The target is a putative pterin-4-alpha-carbinolamine dehydratase from Pseudomonadota.

Target sequence: MHPDGLDALLQTDWALDADGRAITRSFTFSDFNAAFGFMTRAALVAEKLNHHPEWTNVYKRVDVRLTTHDAGGLSDMDVKLARKMNDFAGQ

Starting nanobody sequence, numbered sequentially: EVQLVESGGGLVQPGGSLRLSCAASGFTLSYYYMSWVRQAPGKGLEWIGRITTRGTTKYNPSLKSLVTISRDNSKNTLYLQMNSLRAEDTATYYCARTGSFRDDDYLAMGIWGQGTTVTVSS

All structures and binding outcomes described here are computational predictions, and none has been measured.

The first mutant carries R97F and F101N in the binder's CDR3, and its predicted affinity is lower. In the parent sequence, R97 hydrogen-bonds to the backbone of target A18, while F101 rests against target T24, R25, D63 and V64. The mutant cannot be placed reliably on the target. Losing either the hydrogen-bond donor or the broad aromatic surface could be responsible, and neither mutation is kept.

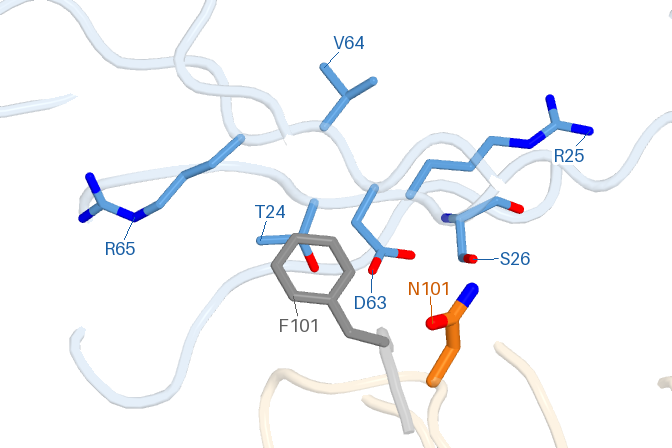
F101N beside target T24, R25, D63 and V64, with the old side chain in gray, the new one in orange and target residues in blue. The close-ups each come from a single predicted structure, whose polar contacts are dashed; a bond that most other predictions lack is treated as absent in the text.

With S30I in CDR1 and R54H in CDR2, computed binding goes down sharply. Binder S30 only grazes target L10, whereas R54 lies against target T12 and D13, forming a salt bridge with D13 near the like charge of target R25. The mutant's placement is uncertain, and the two effects cannot be separated. The parent sequence stays.

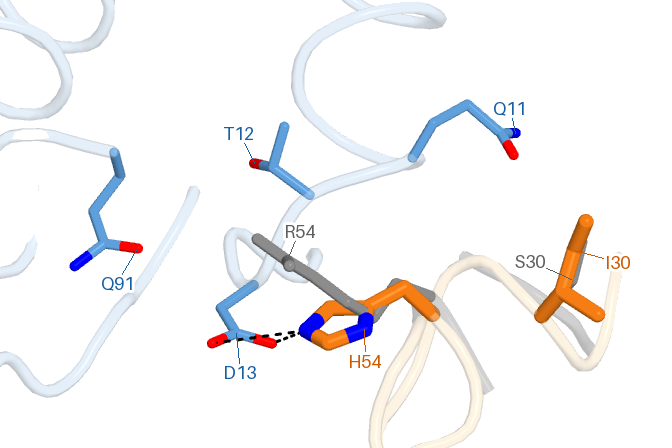
R54H and S30I, with target Q11, T12 and D13.

Combining R54N with F101K makes predicted affinity much lower, and both are discarded. Asparagine cannot form the salt bridge to target D13, and lysine replaces an aromatic ring with a positive charge where the binder meets target R25. Repulsion is plausible there, although no dependable model of the complex emerges.

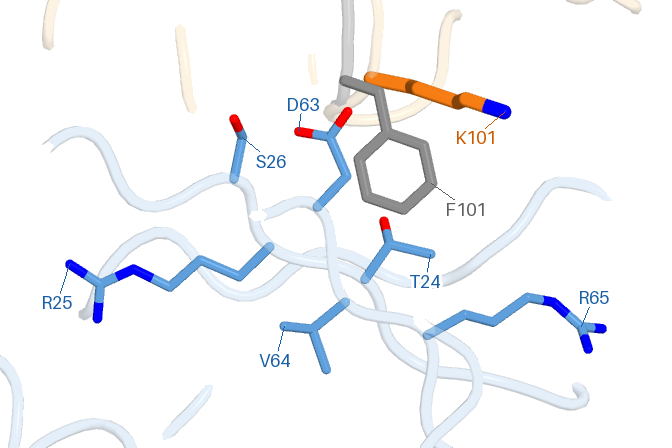
F101K, with target T24, R25, D63 and V64.

R54Y alone sends computed binding far down and is not retained. A rigid aromatic ring replaces the flexible, charged side chain beside target T12 and D13. The ring may fit poorly against this target loop, but without a settled binding mode its effect cannot be distinguished from the loss of arginine's contacts.

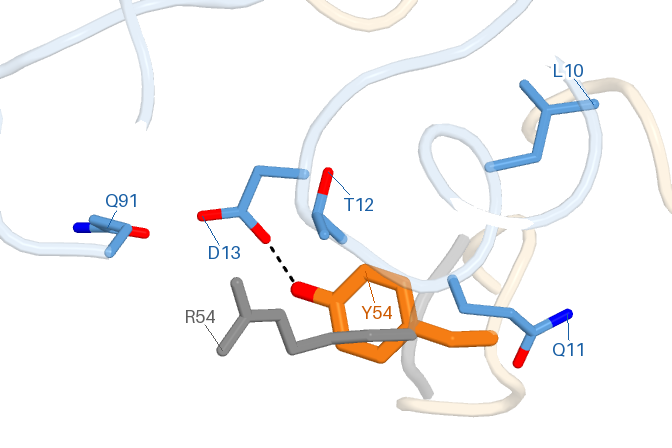
R54Y, with target L10, Q11, T12 and D13.

For the R54T and F101Y mutant, predicted affinity is much lower, leaving the parent sequence unchanged. Threonine puts a branched side chain beside target T12 and D13, and tyrosine adds a hydroxyl to the ring that meets the target strands. Either could be hard to accommodate, but the new contacts are unresolved.

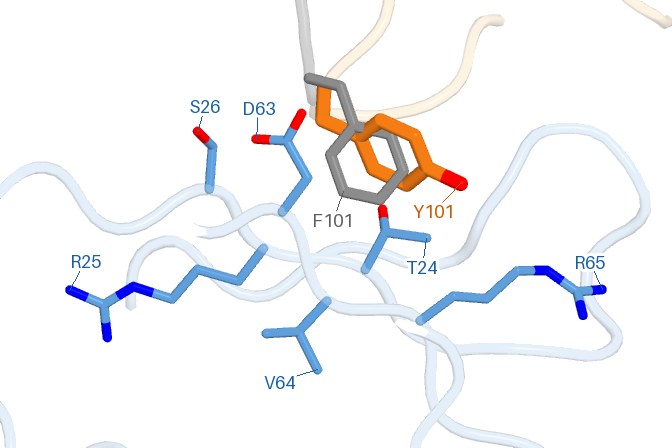
F101Y, with target T24, R25, D63 and V64.

T53E in CDR2 causes a large drop in computed binding and is set aside. Binder T53 hydrogen-bonds to the backbone of target L10, T12 and W14 and sits against A15. The mutant has no well-defined orientation. Glutamate is probably too long for this niche, and it lacks the hydroxyl that can donate a hydrogen bond to backbone carbonyls.

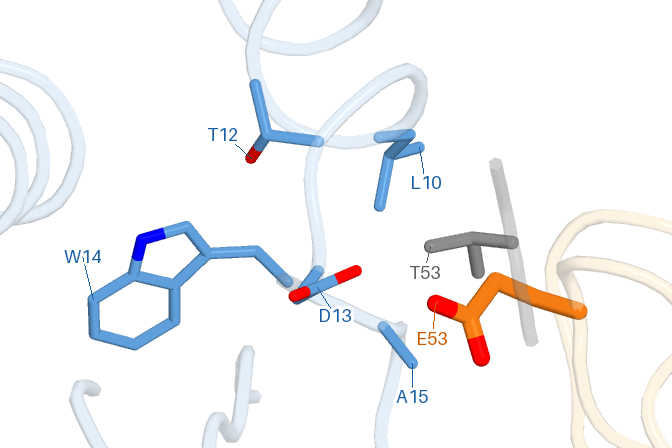
T53E, with target L10, T12, W14 and A15.

With G110D in CDR3, predicted affinity is higher. Glycine makes no persistent target contact, while aspartate reaches target A18, the residue whose backbone binder R97 engages. The added contact may explain the gain, and replacing a flexible glycine could also steady CDR3. This mutant becomes the parent sequence.

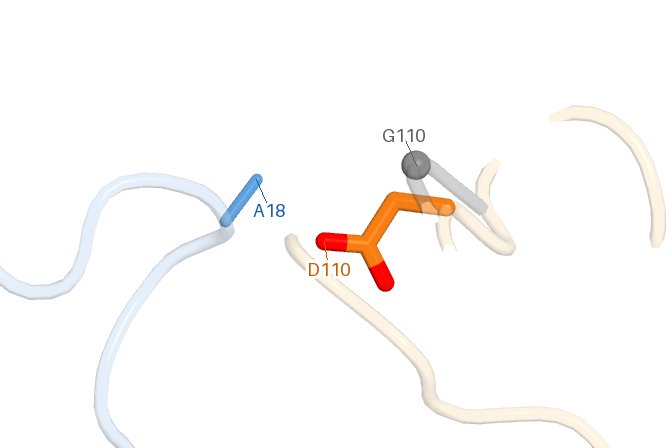
G110D, with target A18.

T53L makes predicted affinity much lower and is not carried forward. In the current parent, T53 hydrogen-bonds to the backbone of target W14 and touches A15, whereas the mutant yields no trustworthy arrangement. As both leucine and glutamate fare badly, the site appears to favor a small side chain with a hydroxyl.

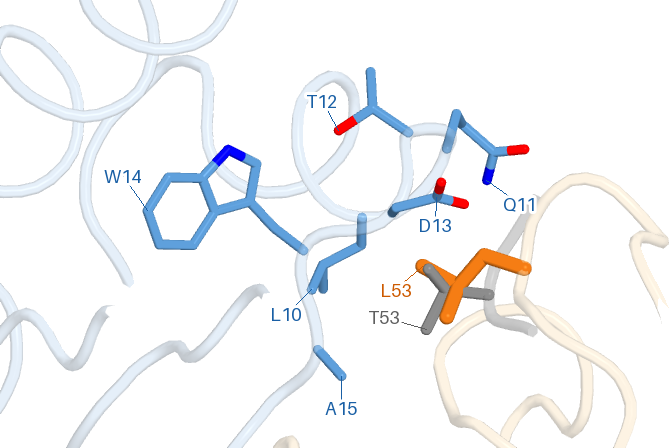
T53L, with target residues L10 through A15.

When R54G is paired with L107G in CDR3, computed binding goes up substantially. Binder position 54 gives up its salt bridge to target D13 and its proximity to target R25, and forms a backbone-to-backbone hydrogen bond with target T12. Binder T52 also gains contact with D13. Glycine may let CDR2 settle closer to the target loop than histidine, asparagine, tyrosine or threonine would. Position 107 has no lasting target contact before or after, but an indirect contribution remains possible. Both mutations enter the parent sequence.

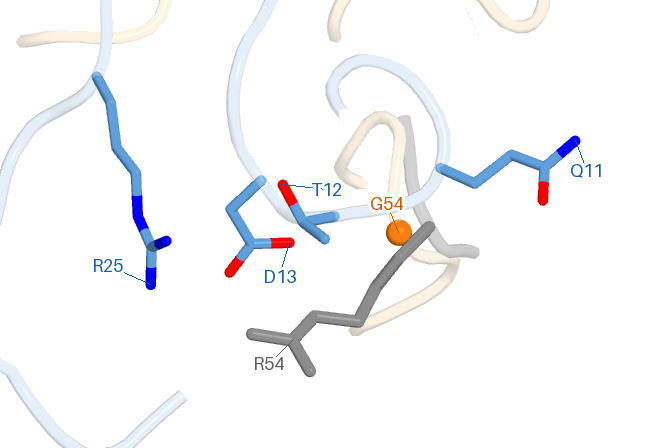
R54G, with target Q11, T12, D13 and R25.

Y33H in CDR1 together with R97L gives much lower predicted affinity. H33 still touches target A15 but loses tyrosine's packing against target D13 and its hydrogen bond to that residue's backbone. L97 loses the bond to the backbone of target A18, and binder S100 also loses its hydrogen bonds to target T24. The decline probably reflects this combined loss of polar contacts, and neither mutation is kept.

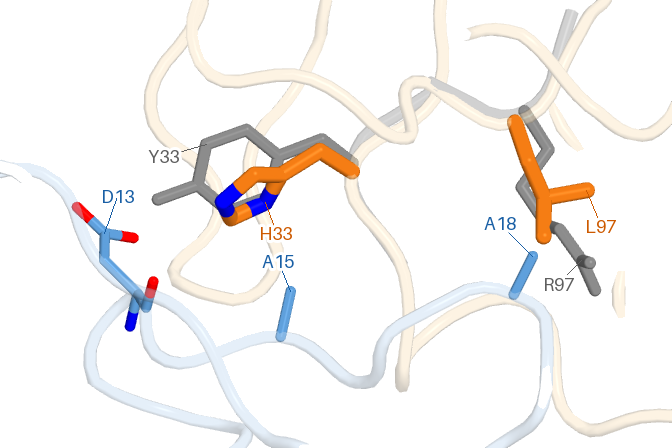
Y33H and R97L, with target D13, A15 and A18.

With S30L and Y31W, computed binding falls steeply, so the parent sequence stands. Binder S30 is marginal to the interface, but Y31 nestles against target H2, L10 and L16, hydrogen-bonds to D7 and pairs its backbone with that of L16. Tryptophan is larger and lacks the hydroxyl, so it may disturb this fit. The mutant's geometry is uncertain, however, and S30L could contribute.

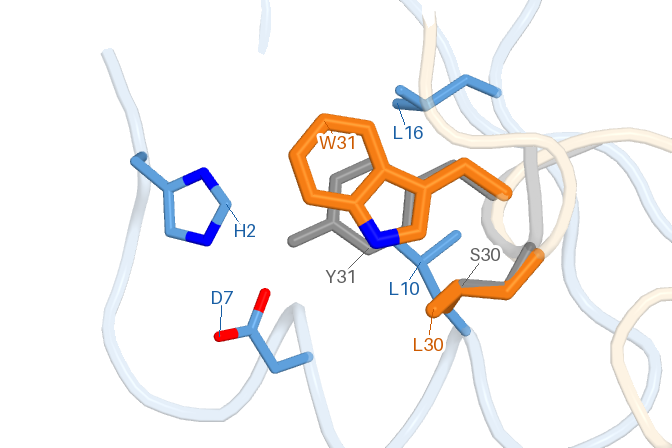
Y31W and S30L, with target H2, D7, L10 and L16.

The mutant bearing T56S in CDR2 and F101L has much lower predicted affinity and is dropped. Binder T56 only brushes target D13, while F101 covers target T24, R25, D63 and V64. No reliable complex is obtained. Leucine remains hydrophobic but lacks a flat ring, making it the likelier cause, though it is not tested alone.

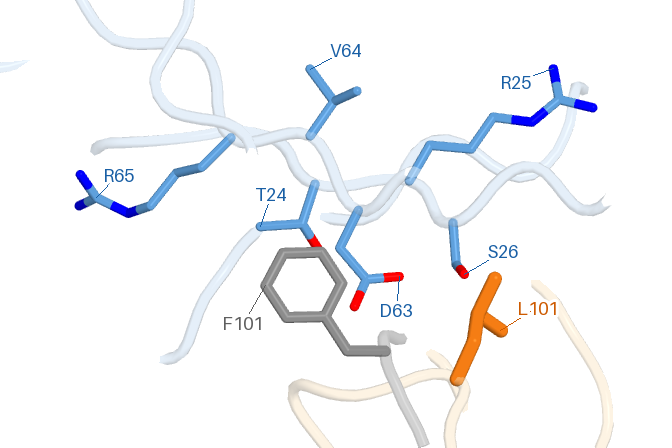
F101L, with target T24, R25, D63 and V64.

After T52I in CDR2, computed binding goes down markedly. In the parent, T52 both touches and hydrogen-bonds to target D13. Isoleucine keeps the branching but replaces the hydroxyl with nonpolar bulk, which probably suits an acidic neighbor poorly. The mutant cannot be positioned with confidence, and T52 stays.

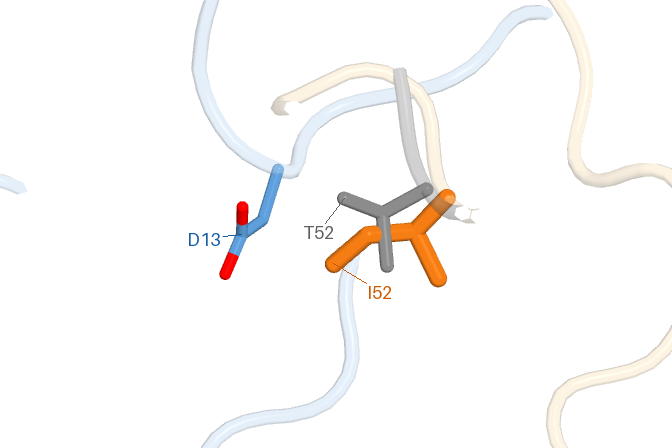
T52I, with target D13.

G54R and D110G restore two starting residues, and predicted affinity is much lower. R54 regains the salt bridge to target D13 and contacts Q11 and T12, but the backbone bond to T12 disappears. Position 110 loses its light contact with target A18, binder T53 its packing against target W14, and binder S100 its bond to the backbone of target T24. The salt bridge apparently cannot offset these losses, so G54 and D110 remain.

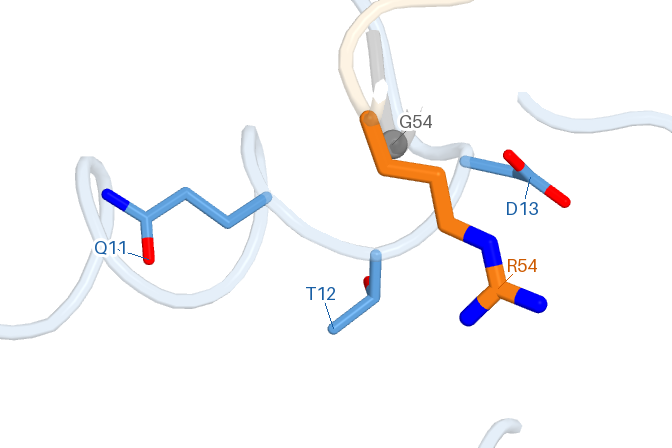
G54R, with target Q11, T12 and D13.

F101V with D110E brings computed binding far down, and neither is adopted. Valine offers less surface than phenylalanine to the target strands, while glutamate lengthens a side chain that only skims target A18. Reduced packing at position 101 is a reasonable explanation, although the mutant's contacts cannot be established.

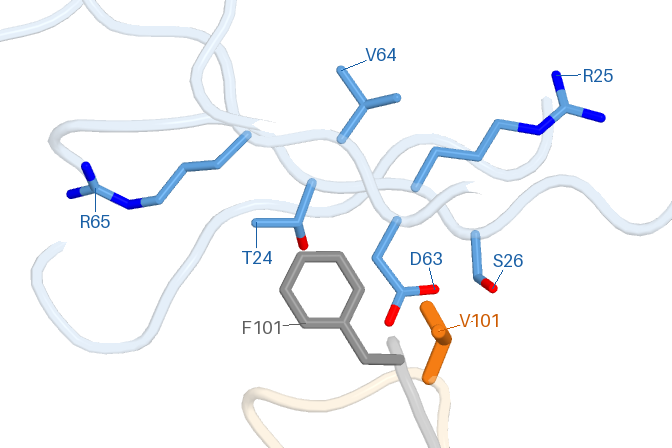
F101V laid onto the parent's pose, with target T24, R25, D63 and V64.

For T56S combined with Y106I in CDR3, predicted affinity is higher. Serine, like threonine, makes only glancing contact with target D13, and neither residue at binder position 106 engages the target consistently. The contacts therefore do not explain the gain. Both mutations join the parent sequence, and the tolerance of S56 here points toward F101L as the cause of the earlier decline.

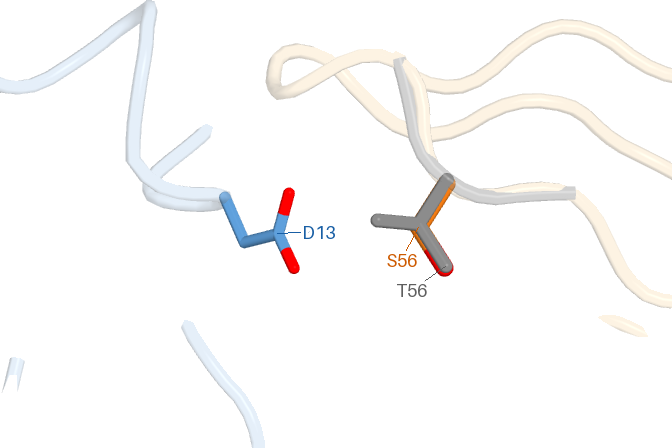
T56S, with target D13.

T52N and F101D together make predicted affinity much lower and are not kept. Asparagine changes the reach of the polar group that bonds to target D13, and aspartate puts a negative charge where the binder's ring meets target D63. Lost packing, repulsion or altered hydrogen bonding could each matter, as the binding mode is unresolved.

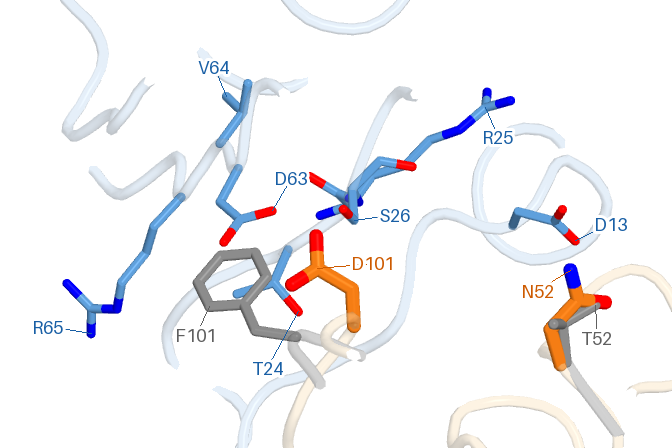
F101D and T52N laid onto the parent's pose, with target D13, T24, R25, D63 and V64.

With Y33D and T53Y, computed binding goes down sharply, and the parent sequence is retained. Binder Y33 lies against target D13 and A15, while T53 bonds to the backbone of target L10, D13 and W14. The mutant has no clear placement. Aspartate may be repelled by D13, and tyrosine probably crowds the space that threonine fills.

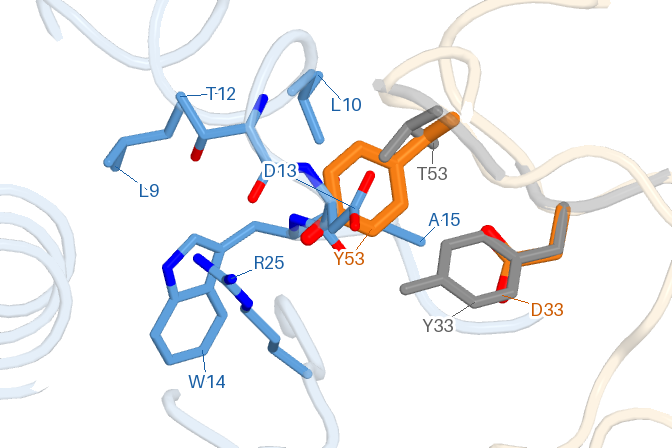
T53Y and Y33D laid onto the parent's pose, with target L10, D13, W14 and A15.

The best design carries R54G, T56S, Y106I, L107G and G110D. Its predicted affinity is much higher than that of the starting nanobody, and its interface is modelled with confidence.

Final sequence: EVQLVESGGGLVQPGGSLRLSCAASGFTLSYYYMSWVRQAPGKGLEWIGRITTGGSTKYNPSLKSLVTISRDNSKNTLYLQMNSLRAEDTATYYCARTGSFRDDDIGAMDIWGQGTTVTVSS

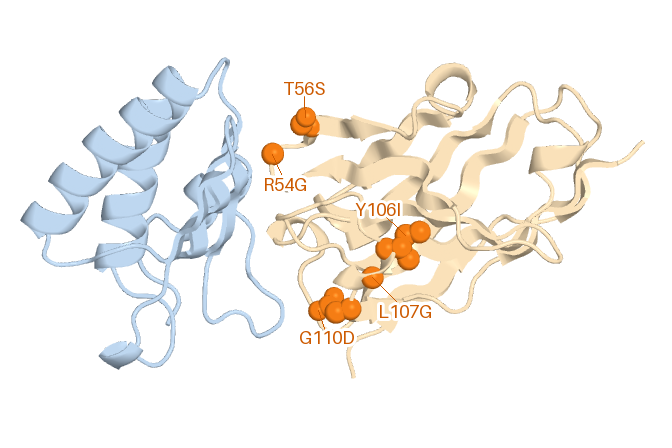
The whole final complex, with the target in pale blue, the binder in pale orange and side chains that differ from the start as orange spheres.

The predictions favor a binder that follows the target backbone closely from L10 to A18. In CDR2, this means small hydroxyl-bearing side chains: T52 bonds to target D13, and T53 to the surrounding backbone. Larger replacements at either position lower computed binding. Glycine is favored at binder position 54, where a backbone hydrogen bond, made to target D13 in the final design, replaces the salt bridge, although its benefit is never isolated.

Aromatic residues supply much of the modelled packing: binder Y31 against target H2, L10 and L16, Y32 against L16, Y33 against D13 and A15, and F101 across T24, R25, D63 and V64. Binder R97 and S100 add hydrogen bonds to target A18 and T24, respectively, and aspartate is favored over glycine at binder position 110. S56, I106 and G107 accompany predicted gains without a clear role at the interface. The predictions argue against bulk at binder positions 52 and 53, a ring at 54, and replacement of Y31, Y33, R97 or F101, although those four are changed only in double mutants.